Design review of a minibinder against a Zhongshania chemotaxis phosphatase CheX-like domain-containing protein

Target sequence: MSNKIIVPSQSSVSEMLSMLYGVEVDVDEVSSVNFSGVFIATFINDDGGTVAFCAADPSFVAYSGAALSMMPAGGAEDMIESGEFSKTSIDNFYEVINVCSRLLMSDSSMHLKLDKVLSPAEGEVVVNDFTASTTVGFSLKIPRYGVGKMAFCIS

Starting binder: SDEEERALEEEYARLQANFLEARRAYQDLKMSPEKGTPAGVARLASYQAQIEQNADGLDEVYAKQKALAKERQ

Backbone model:
């Protein structure tokens, strides 16, 4: 029994996303994480408390979501340029992070679940109020689309 | 025309269905004990090629949909 949350590794993220998309996804761990202008996906414990979150830049949101439903790359680029993301794109990003949530857990770890996706403006409060014990960030090349960055912040 | 728009929507749906079928087959094989066999490796590569081929088709259809939408403005 543990209150620990599992810290995803570069290899675990790569393996999970490669299975999800049906192609190899190159993942590199990055040394620093920029929380400006990011979407936030929150993870809650059984009591409803936020215990972790995923921060994702607009490129990751667009490319990861587009790859899930095979939205043409031009559509993803348009969303990145405009900053206007469709409901389908956000729902797809939610599903990608929901799949990744398994990387935060083991048989003996804390139980958590994905709660919601917040826009950069909405997520500012979460980022400012959260005390992370561990932060791990990744740069990901999603085949046919492009490079995006995301990070897990764990309490 | 409405007929052109409908034809493109139907082609998009067909290609997307083919893509999803190939990806499901890839995922199923990846989770099976056969994934590491020579036949399994070859089938995984074949499914990946099918995924890419359908993705290319979807890109082409989307470009046509975008051009048609611009003409109708």
């Amino acid at each position: 029994m543990s209150n620990k949350i599992i810290v995803p590794s570069q290899s675990s993220v790569s393996e999970m996303l490669s299975m999800l998309y049906g192609v190899e996804v190159d993942v590199d761990e990055v040394s620093s994480v920029n929380f400006s202008g990011v979407f936030i996906a929150t993870f809650i414990n059984d009591d409803g408390g936020t215990v972790a979150f995923c921060a994702a830049d607009p490129s990751f949101v667009a490319y990861s979501g587009a790859a899930l439903s095979m939205m043409p790359a031009g559509g993803a680029e348009d969303m990145i340029e405009s900053g206007e993301f469709s409901k389908t794109s956000i729902d797809n990003f939610y599903e990608v992070i929901n799949v990744c949530s398994r990387l935060l857990m083991s048989d003996s770890s804390m139980h958590l679940k994905l709660d919601k996706v917040l826009s950069p403006a909405e997520g500012e409060v979460v980022v400012n109020d959260f005390t992370a014990s561990t932060t791990v960030g990744f740069s990901l090349k999603i085949p046919r689309y492009g490079v995006g960055k995301m990070a897990f912040c764990i309490s | 025309s409405d007929e052109e728009e409908r034809a493109l929507e139907e082609e998009y749906a067909r290609l997307q269905a083919n893509f999803l079928e190939a990806r499901r087959a890839y995922q199923d094989l990846k989770m099976s004990p056969e994934k590491g066999t020579p036949a399994g490796v070859a089938r995984l590569a074949s499914y990946q090629a099918q995924i890419e081929q359908n993705a290319d088709g979807l890109d082409e259809v989307y470009a046509k949909q975008k051009a048609l939408a611009k003409e109708r403005q």

Every structure and binding verdict here came from computation, not experiment.

The first step was p.Gln16Glu, in the binder's first helix. The starting design had no dependable pose, so Gln16 had no assignable partner. With this mutation, the binder was predicted to bind less avidly. Its placement stayed uncertain, leaving no contacts to explain the cost of the added charge.

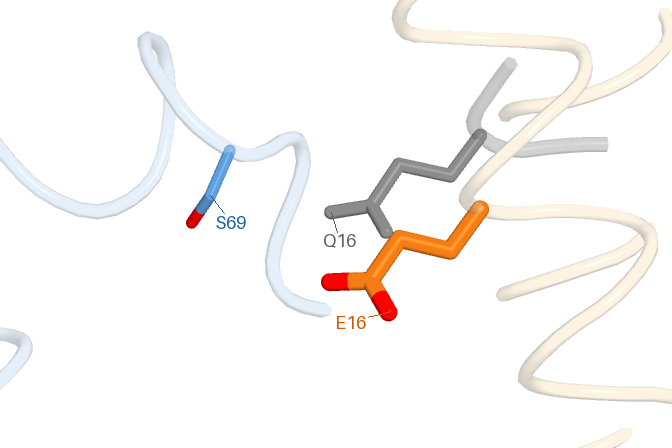
The p.Gln16Glu site near target Ser69, with the old side chain gray, the new one orange and target residues blue. These views use one predicted model apiece and draw its polar contacts as dashes; the text follows the consensus of the predictions, so the two can differ.

The next step, p.Arg23Trp/p.Gln48Leu, changed a residue in each helix, neither with known contacts. Versus the running best, this variant was probably the weaker binder. The more hydrophobic pair produced no convincing pose, and neither mutation could be blamed individually.

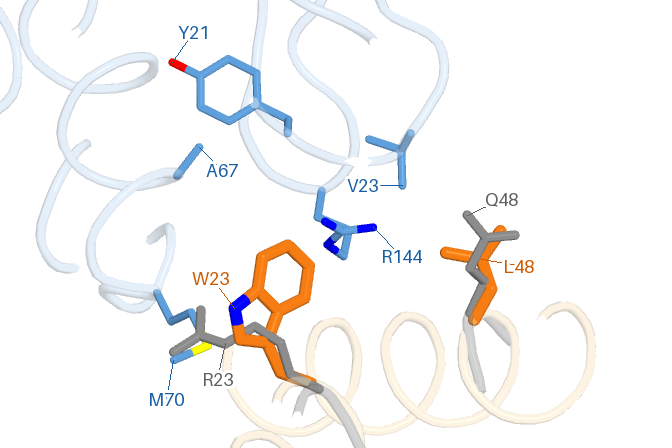
The p.Arg23Trp/p.Gln48Leu sites with target Tyr21, Val23, Ala67, Met70 and Arg144.

In the second helix, p.Ala55Gly removed a methyl group from the still unplaced binder. Predicted affinity showed a large improvement, and this became the running best. A credible pose emerged, with the Gly55 backbone hydrogen bonding to target Arg144. Having no side chain probably let the helix approach closely enough.

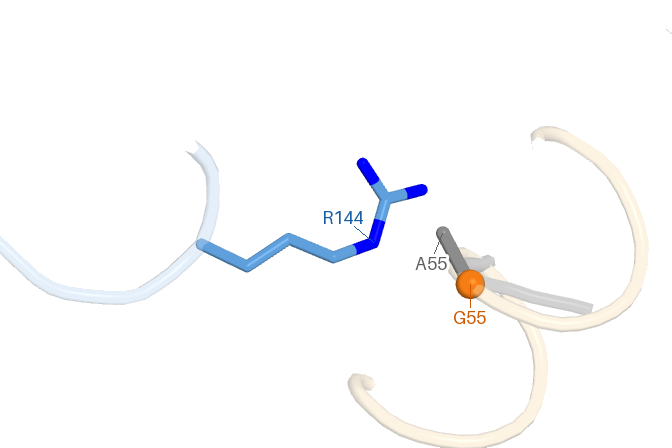
The p.Ala55Gly site with target Arg144.

Then p.Gln27Thr replaced a first-helix residue that lay against target Met19 and hydrogen bonded to the backbone of target Leu20. Once it was introduced, the binder became much weaker in the prediction and lost its defined pose. Short, branched threonine probably could not reach that patch.

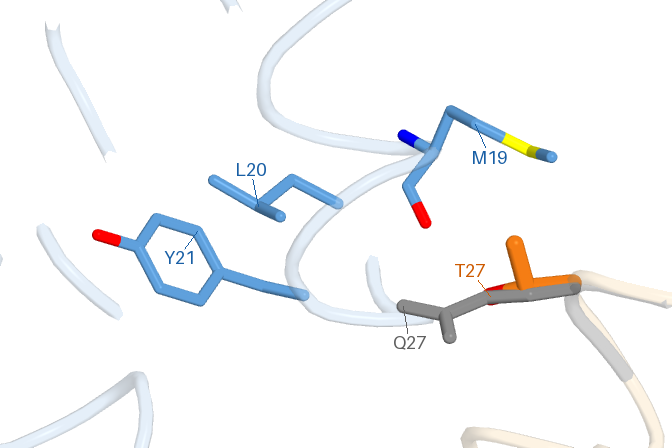
The p.Gln27Thr site with target Met19, Leu20 and Tyr21.

The mutation p.Gly55Gln put a side chain where the binder's backbone met target Arg144. The computed call was that binding was sharply down. No reliable pose remained, as with alanine here, suggesting that this spot had no room for a side chain.

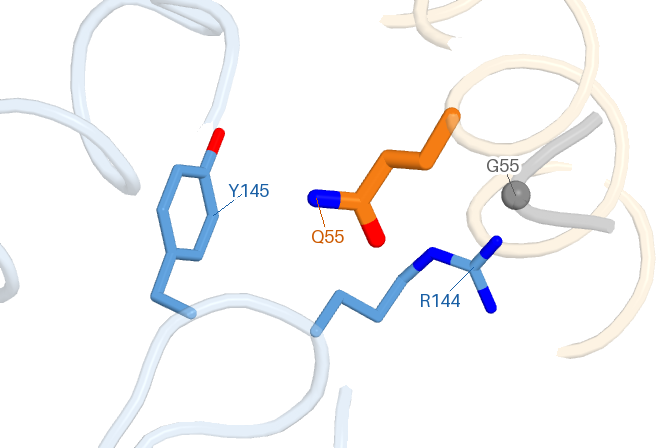
The p.Gly55Gln site with target Arg144 and Tyr145.

Next, p.Leu58Phe enlarged a second-helix residue that rested on target Met70. Under this variant, interaction with the target was expected to be strongly disfavoured. The binder could no longer be placed with confidence, perhaps because the rigid ring fitted poorly where leucine had sat.

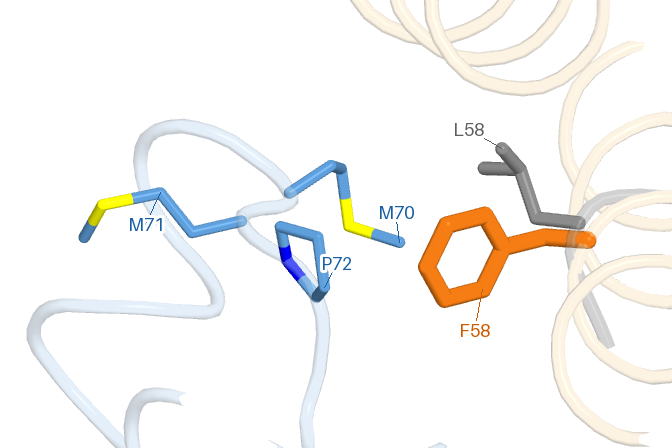
The p.Leu58Phe site with target Met70, Met71 and Pro72.

The step p.Phe19Ala/p.Asp56Leu altered a first-helix ring touching target Met70 and a second-helix acid salt-bridged to target Arg144. With this pair, the binder was predicted to bind far more avidly, and it became the running best. Ala19 still touched Met70, while Leu56 lay against Arg144. Binder Leu20 and Arg23 also reached Met70, and Arg23 bonded to the backbone of target Tyr21, although hydrogen bonds from binder Tyr12, Glu52 and Tyr62 were lost. Removing the ring may have let its neighbours settle around the methionine, but neither mutation was tested alone.

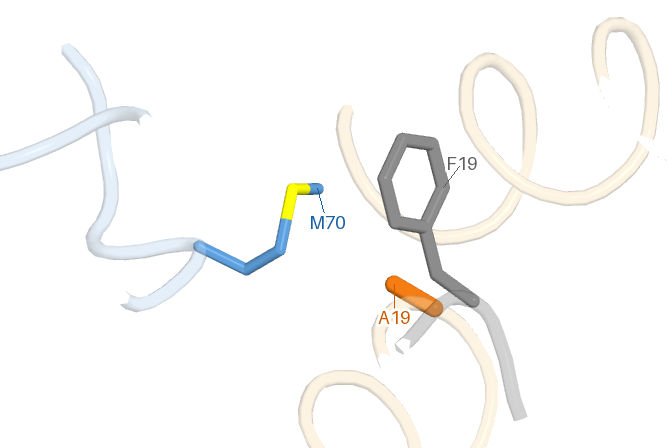
The p.Phe19Ala site with target Met70.

In the first helix, p.Tyr12Lys replaced a ring that leaned on target Pro72. Versus the running best, the variant was probably an equally good binder, and it was not kept. Lysine only grazed the proline, while binder Ile51 picked up target Val23. The ring's contact appeared dispensable.

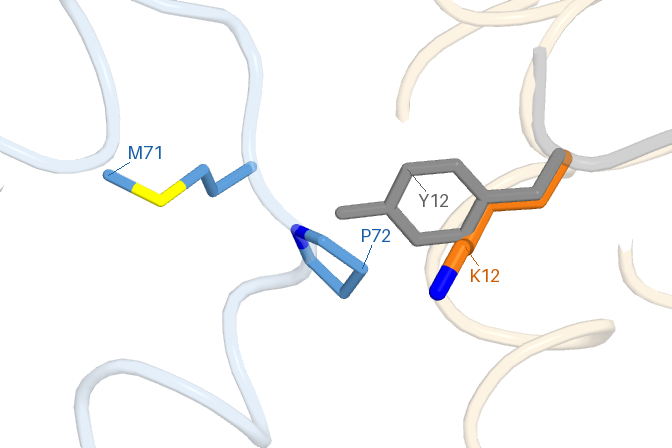
The p.Tyr12Lys site with target Met71 and Pro72.

Then came p.Arg23Gln/p.Gln48Gly. Binder Arg23 had hydrogen bonded to the backbone of target Tyr21, Ala67 and Leu68 and pressed against Tyr21 and Met70, whereas binder Gln48 only brushed target Gly22, Val23 and Glu24. Predicted affinity showed no real departure from the running best, which stood. Gln23 retained the Tyr21 packing and the Ala67 bond, and Gly48 scarcely met Gly22. Binder Gln27 and Met31 lost target Met19, but binder Tyr26 gained it, so the shifts may have offset each other.

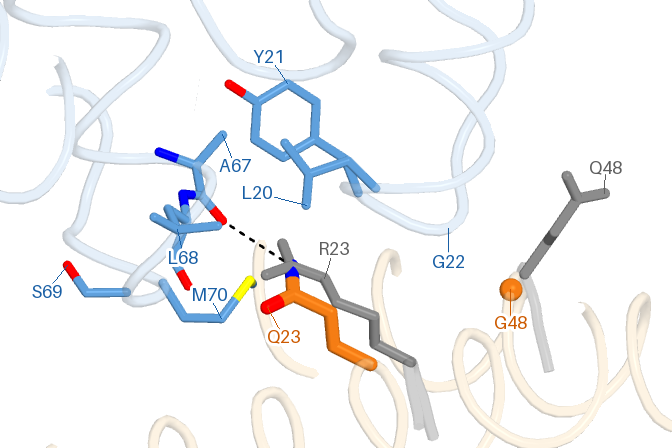
The p.Arg23Gln/p.Gln48Gly mutations with target residues including Tyr21, Gly22, Ala67 and Met70.

The step p.Lys30Arg/p.Tyr62Phe changed a first-helix lysine touching target Met19 and a second-helix tyrosine that covered target Pro72, Gly74 and Gly75 and hydrogen bonded to Asp78. Once these were introduced, the modelled binder became neither tighter nor weaker, and the pair was dropped. Both residues kept their packing. Arg30 added a salt bridge to target Glu15, and Phe62 lacked the Asp78 bond. These changes either cancelled or mattered little.

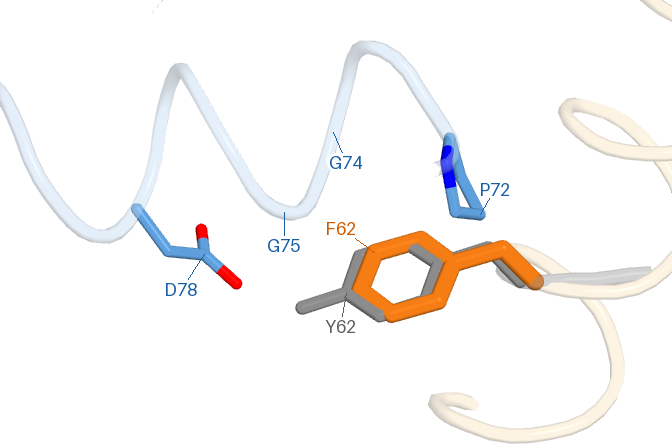
The p.Tyr62Phe site with target Pro72, Gly74, Gly75 and Asp78.

The mutation p.Gln27Met removed a binder amide that bonded to the backbone of target Met19 and Leu20 and lay against Met19. The computed call was that binding was flat, so glutamine stayed. Methionine nestled against target Leu20 and Val99, while binder Gln16 lost its bonds to the backbone of target Ser69 and Met70. Taken with the threonine result, this suggested that reach mattered more than polarity at position 27.

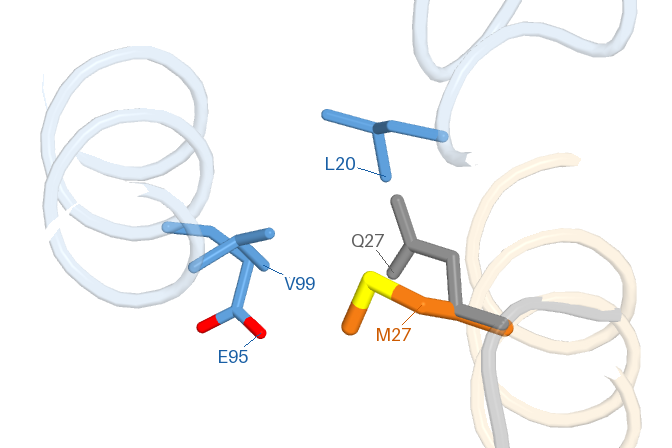
The p.Gln27Met site with target Leu20, Glu95 and Val99.

In the second helix, p.Asp59Gly deleted a carboxylate that formed a salt bridge with target Arg144 and a hydrogen bond with the backbone of target Ala73. Under this variant, interaction was expected to be heavily disfavoured. Glycine hardly reached target Pro72, and the pose moved, bringing binder Gln16 to target Thr88 and Asn92. The aspartate had probably anchored the helix, and an extra glycine may also have loosened it.

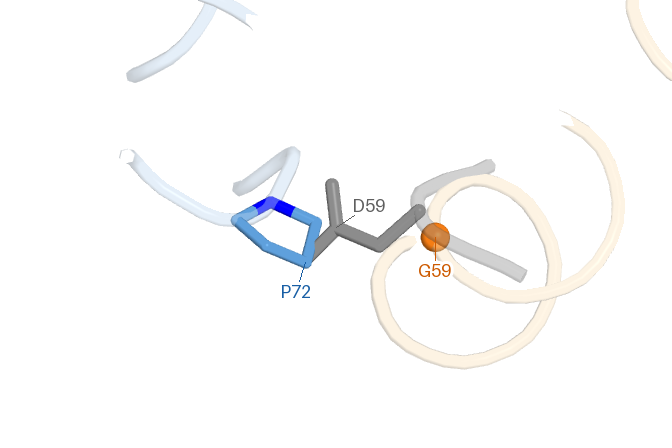
The p.Asp59Gly site with target Pro72.

Next, p.Tyr12Trp/p.Tyr26Thr replaced first-helix tyrosines resting on target Pro72 and Gly22, respectively. With this pair, the binder was predicted to bind less avidly. Both contacts survived, but binder Gln16 lost its bond to target Met70, binder Met31 left target Met19, and binder Ile51 left target Gly22. Either the larger ring or the smaller threonine could have disturbed the seating.

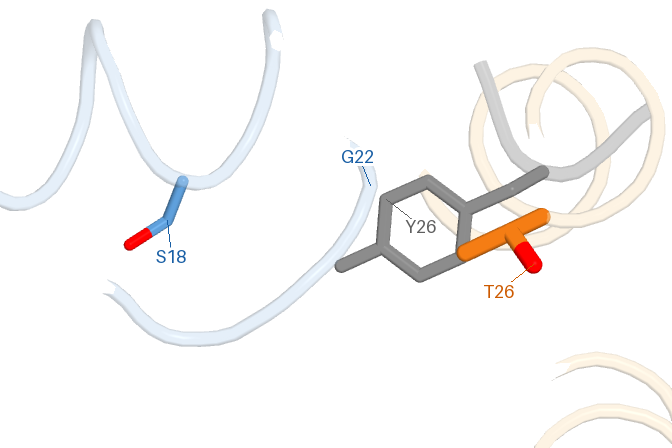
The p.Tyr26Thr site with target Ser18 and Gly22.

The step p.Gln48Thr shortened the second-helix residue that skimmed target Gly22, Val23 and Glu24. Versus the running best, this variant was probably the stronger binder, and it was carried forward. Thr48 hydrogen bonded to the Gly22 backbone and packed against Val23, which binder Ile51 now also touched. A compact side chain offering both a hydroxyl and a methyl seemed to suit this loop's exposed backbone and neighbouring valine.

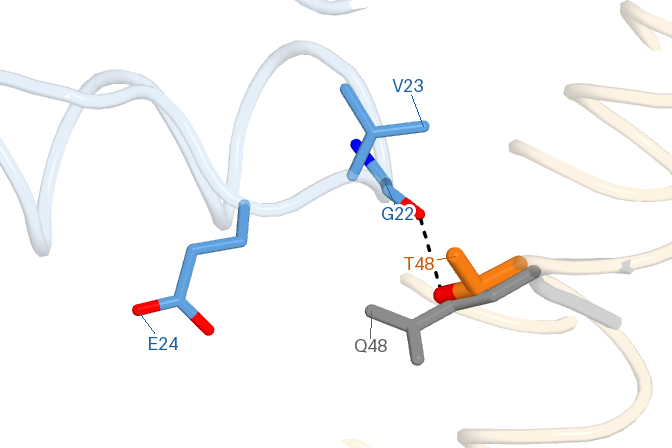
The p.Gln48Thr site with target Gly22, Val23 and Glu24.

On this background, p.Leu58Phe again replaced the binder leucine lying on target Met70. Predicted affinity showed a steep decline from the running best. This time the pose held, and the ring touched target Met70, Pro72 and Arg144. The broader contact did not explain the loss, though crowding would fit both phenylalanine results.

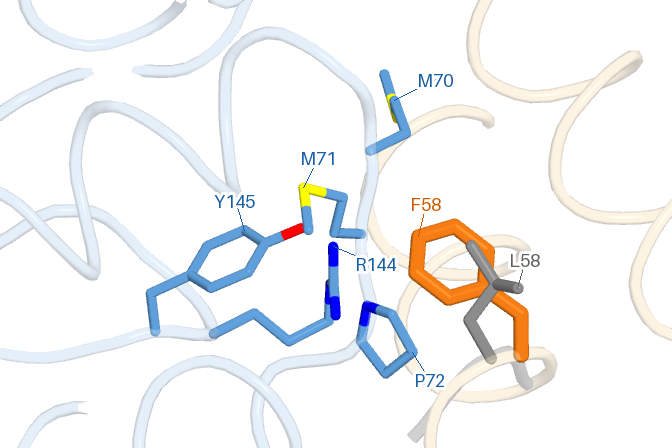
The p.Leu58Phe site with target Met70, Met71, Pro72, Arg144 and Tyr145.

Then p.Ile51Met/p.Leu56Phe changed second-helix residues that contacted target Gly22, Val23 and Met70 (Ile51) and target Arg144 (Leu56). Once these were introduced, the modelled binder became weaker. Phe56 stayed on Arg144, but Met51 missed Val23. Binder Thr48 also lost Val23, and binder Leu58 and Gln16 lost their Met70 packing and bond, respectively. Either replacement may have nudged the helix out of its close fit.

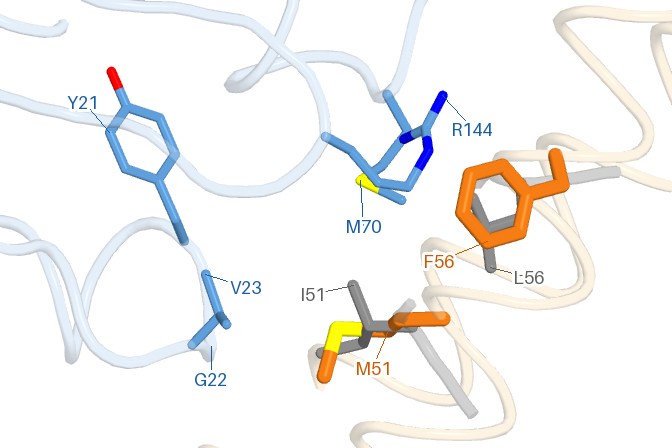
The p.Ile51Met/p.Leu56Phe sites with target Tyr21, Gly22, Val23, Met70 and Arg144.

The mutation p.Tyr62Val removed the binder ring that spanned target Pro72, Gly74 and Gly75 and bonded to Asp78. The computed call was that binding was essentially flat, and tyrosine was retained. Valine made no lasting contact, while binder Tyr12 gained a bond to the backbone of target Met70 amid other small shifts. As with phenylalanine, the result suggested that this edge contributed little.

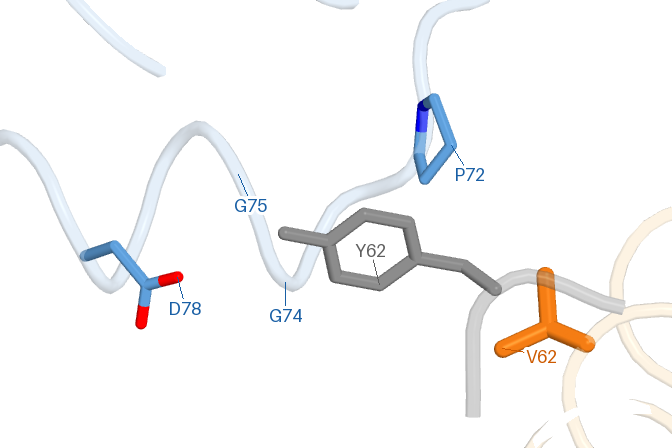
The p.Tyr62Val site with target Pro72, Gly74, Gly75 and Asp78.

The step p.Tyr26Leu/p.Leu58Ile replaced the binder residues seated on target Gly22 and Met70, respectively. Under this variant, interaction was expected to be disfavoured. Leu26 kept Gly22, but Ile58 traded Met70 for target Pro72, and binder Gln27 and Lys30 no longer packed against target Met19. Isoleucine's different branching may have spoiled the fit, although the loss of the tyrosine could equally have been responsible.

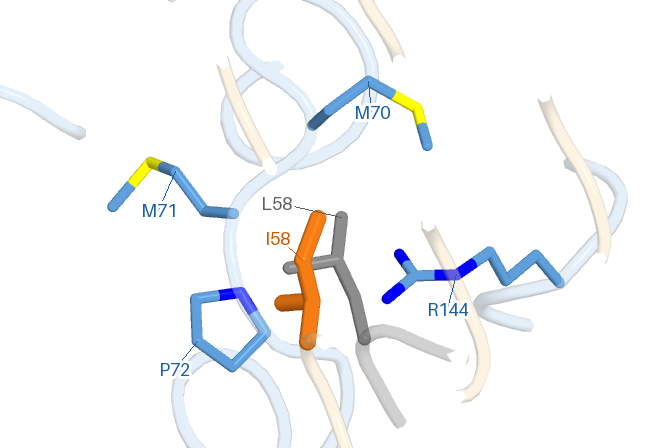
The p.Leu58Ile site with target Met70, Met71, Pro72 and Arg144.

The best design overall carried p.Phe19Ala/p.Gln48Thr/p.Ala55Gly/p.Asp56Leu. It had a confidently modelled interface and was predicted to bind far better than the start.

Final binder: SDEEERALEEEYARLQANALEARRAYQDLKMSPEKGTPAGVARLASYTAQIEQNGLGLDEVYAKQKALAKERQ

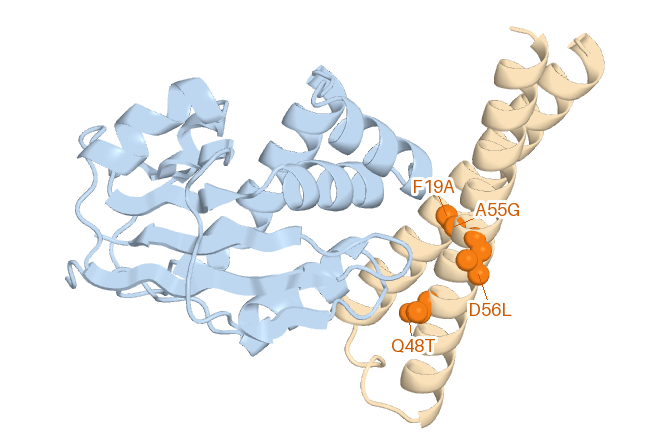
The whole final complex, with the target pale blue, the binder pale orange and side chains differing from the start as orange spheres.

The predictions favoured a close fit around target Met70, Arg144 and the stretch from Met19 to Val23. At Arg144, they favoured binder Gly55 for backbone access and Asp59 for a salt bridge. Around Met70, they favoured binder Leu58, alongside Ala19, Leu20, Arg23 and Ile51, although Ala19 was supported only jointly with Leu56. On the Met19 to Val23 stretch, binder position 48 did best with small, polar threonine, and position 27 needed a long side chain, either glutamine or methionine. Binder Tyr26 was worth keeping, though it was never changed alone. Binder positions 12 and 62 tolerated losing their rings.

The changes to avoid, by these predictions, were a side chain at binder position 55, phenylalanine at 58, a short branched residue at 27 and loss of the acid at 59. Extra contacts alone did not guarantee better predicted binding.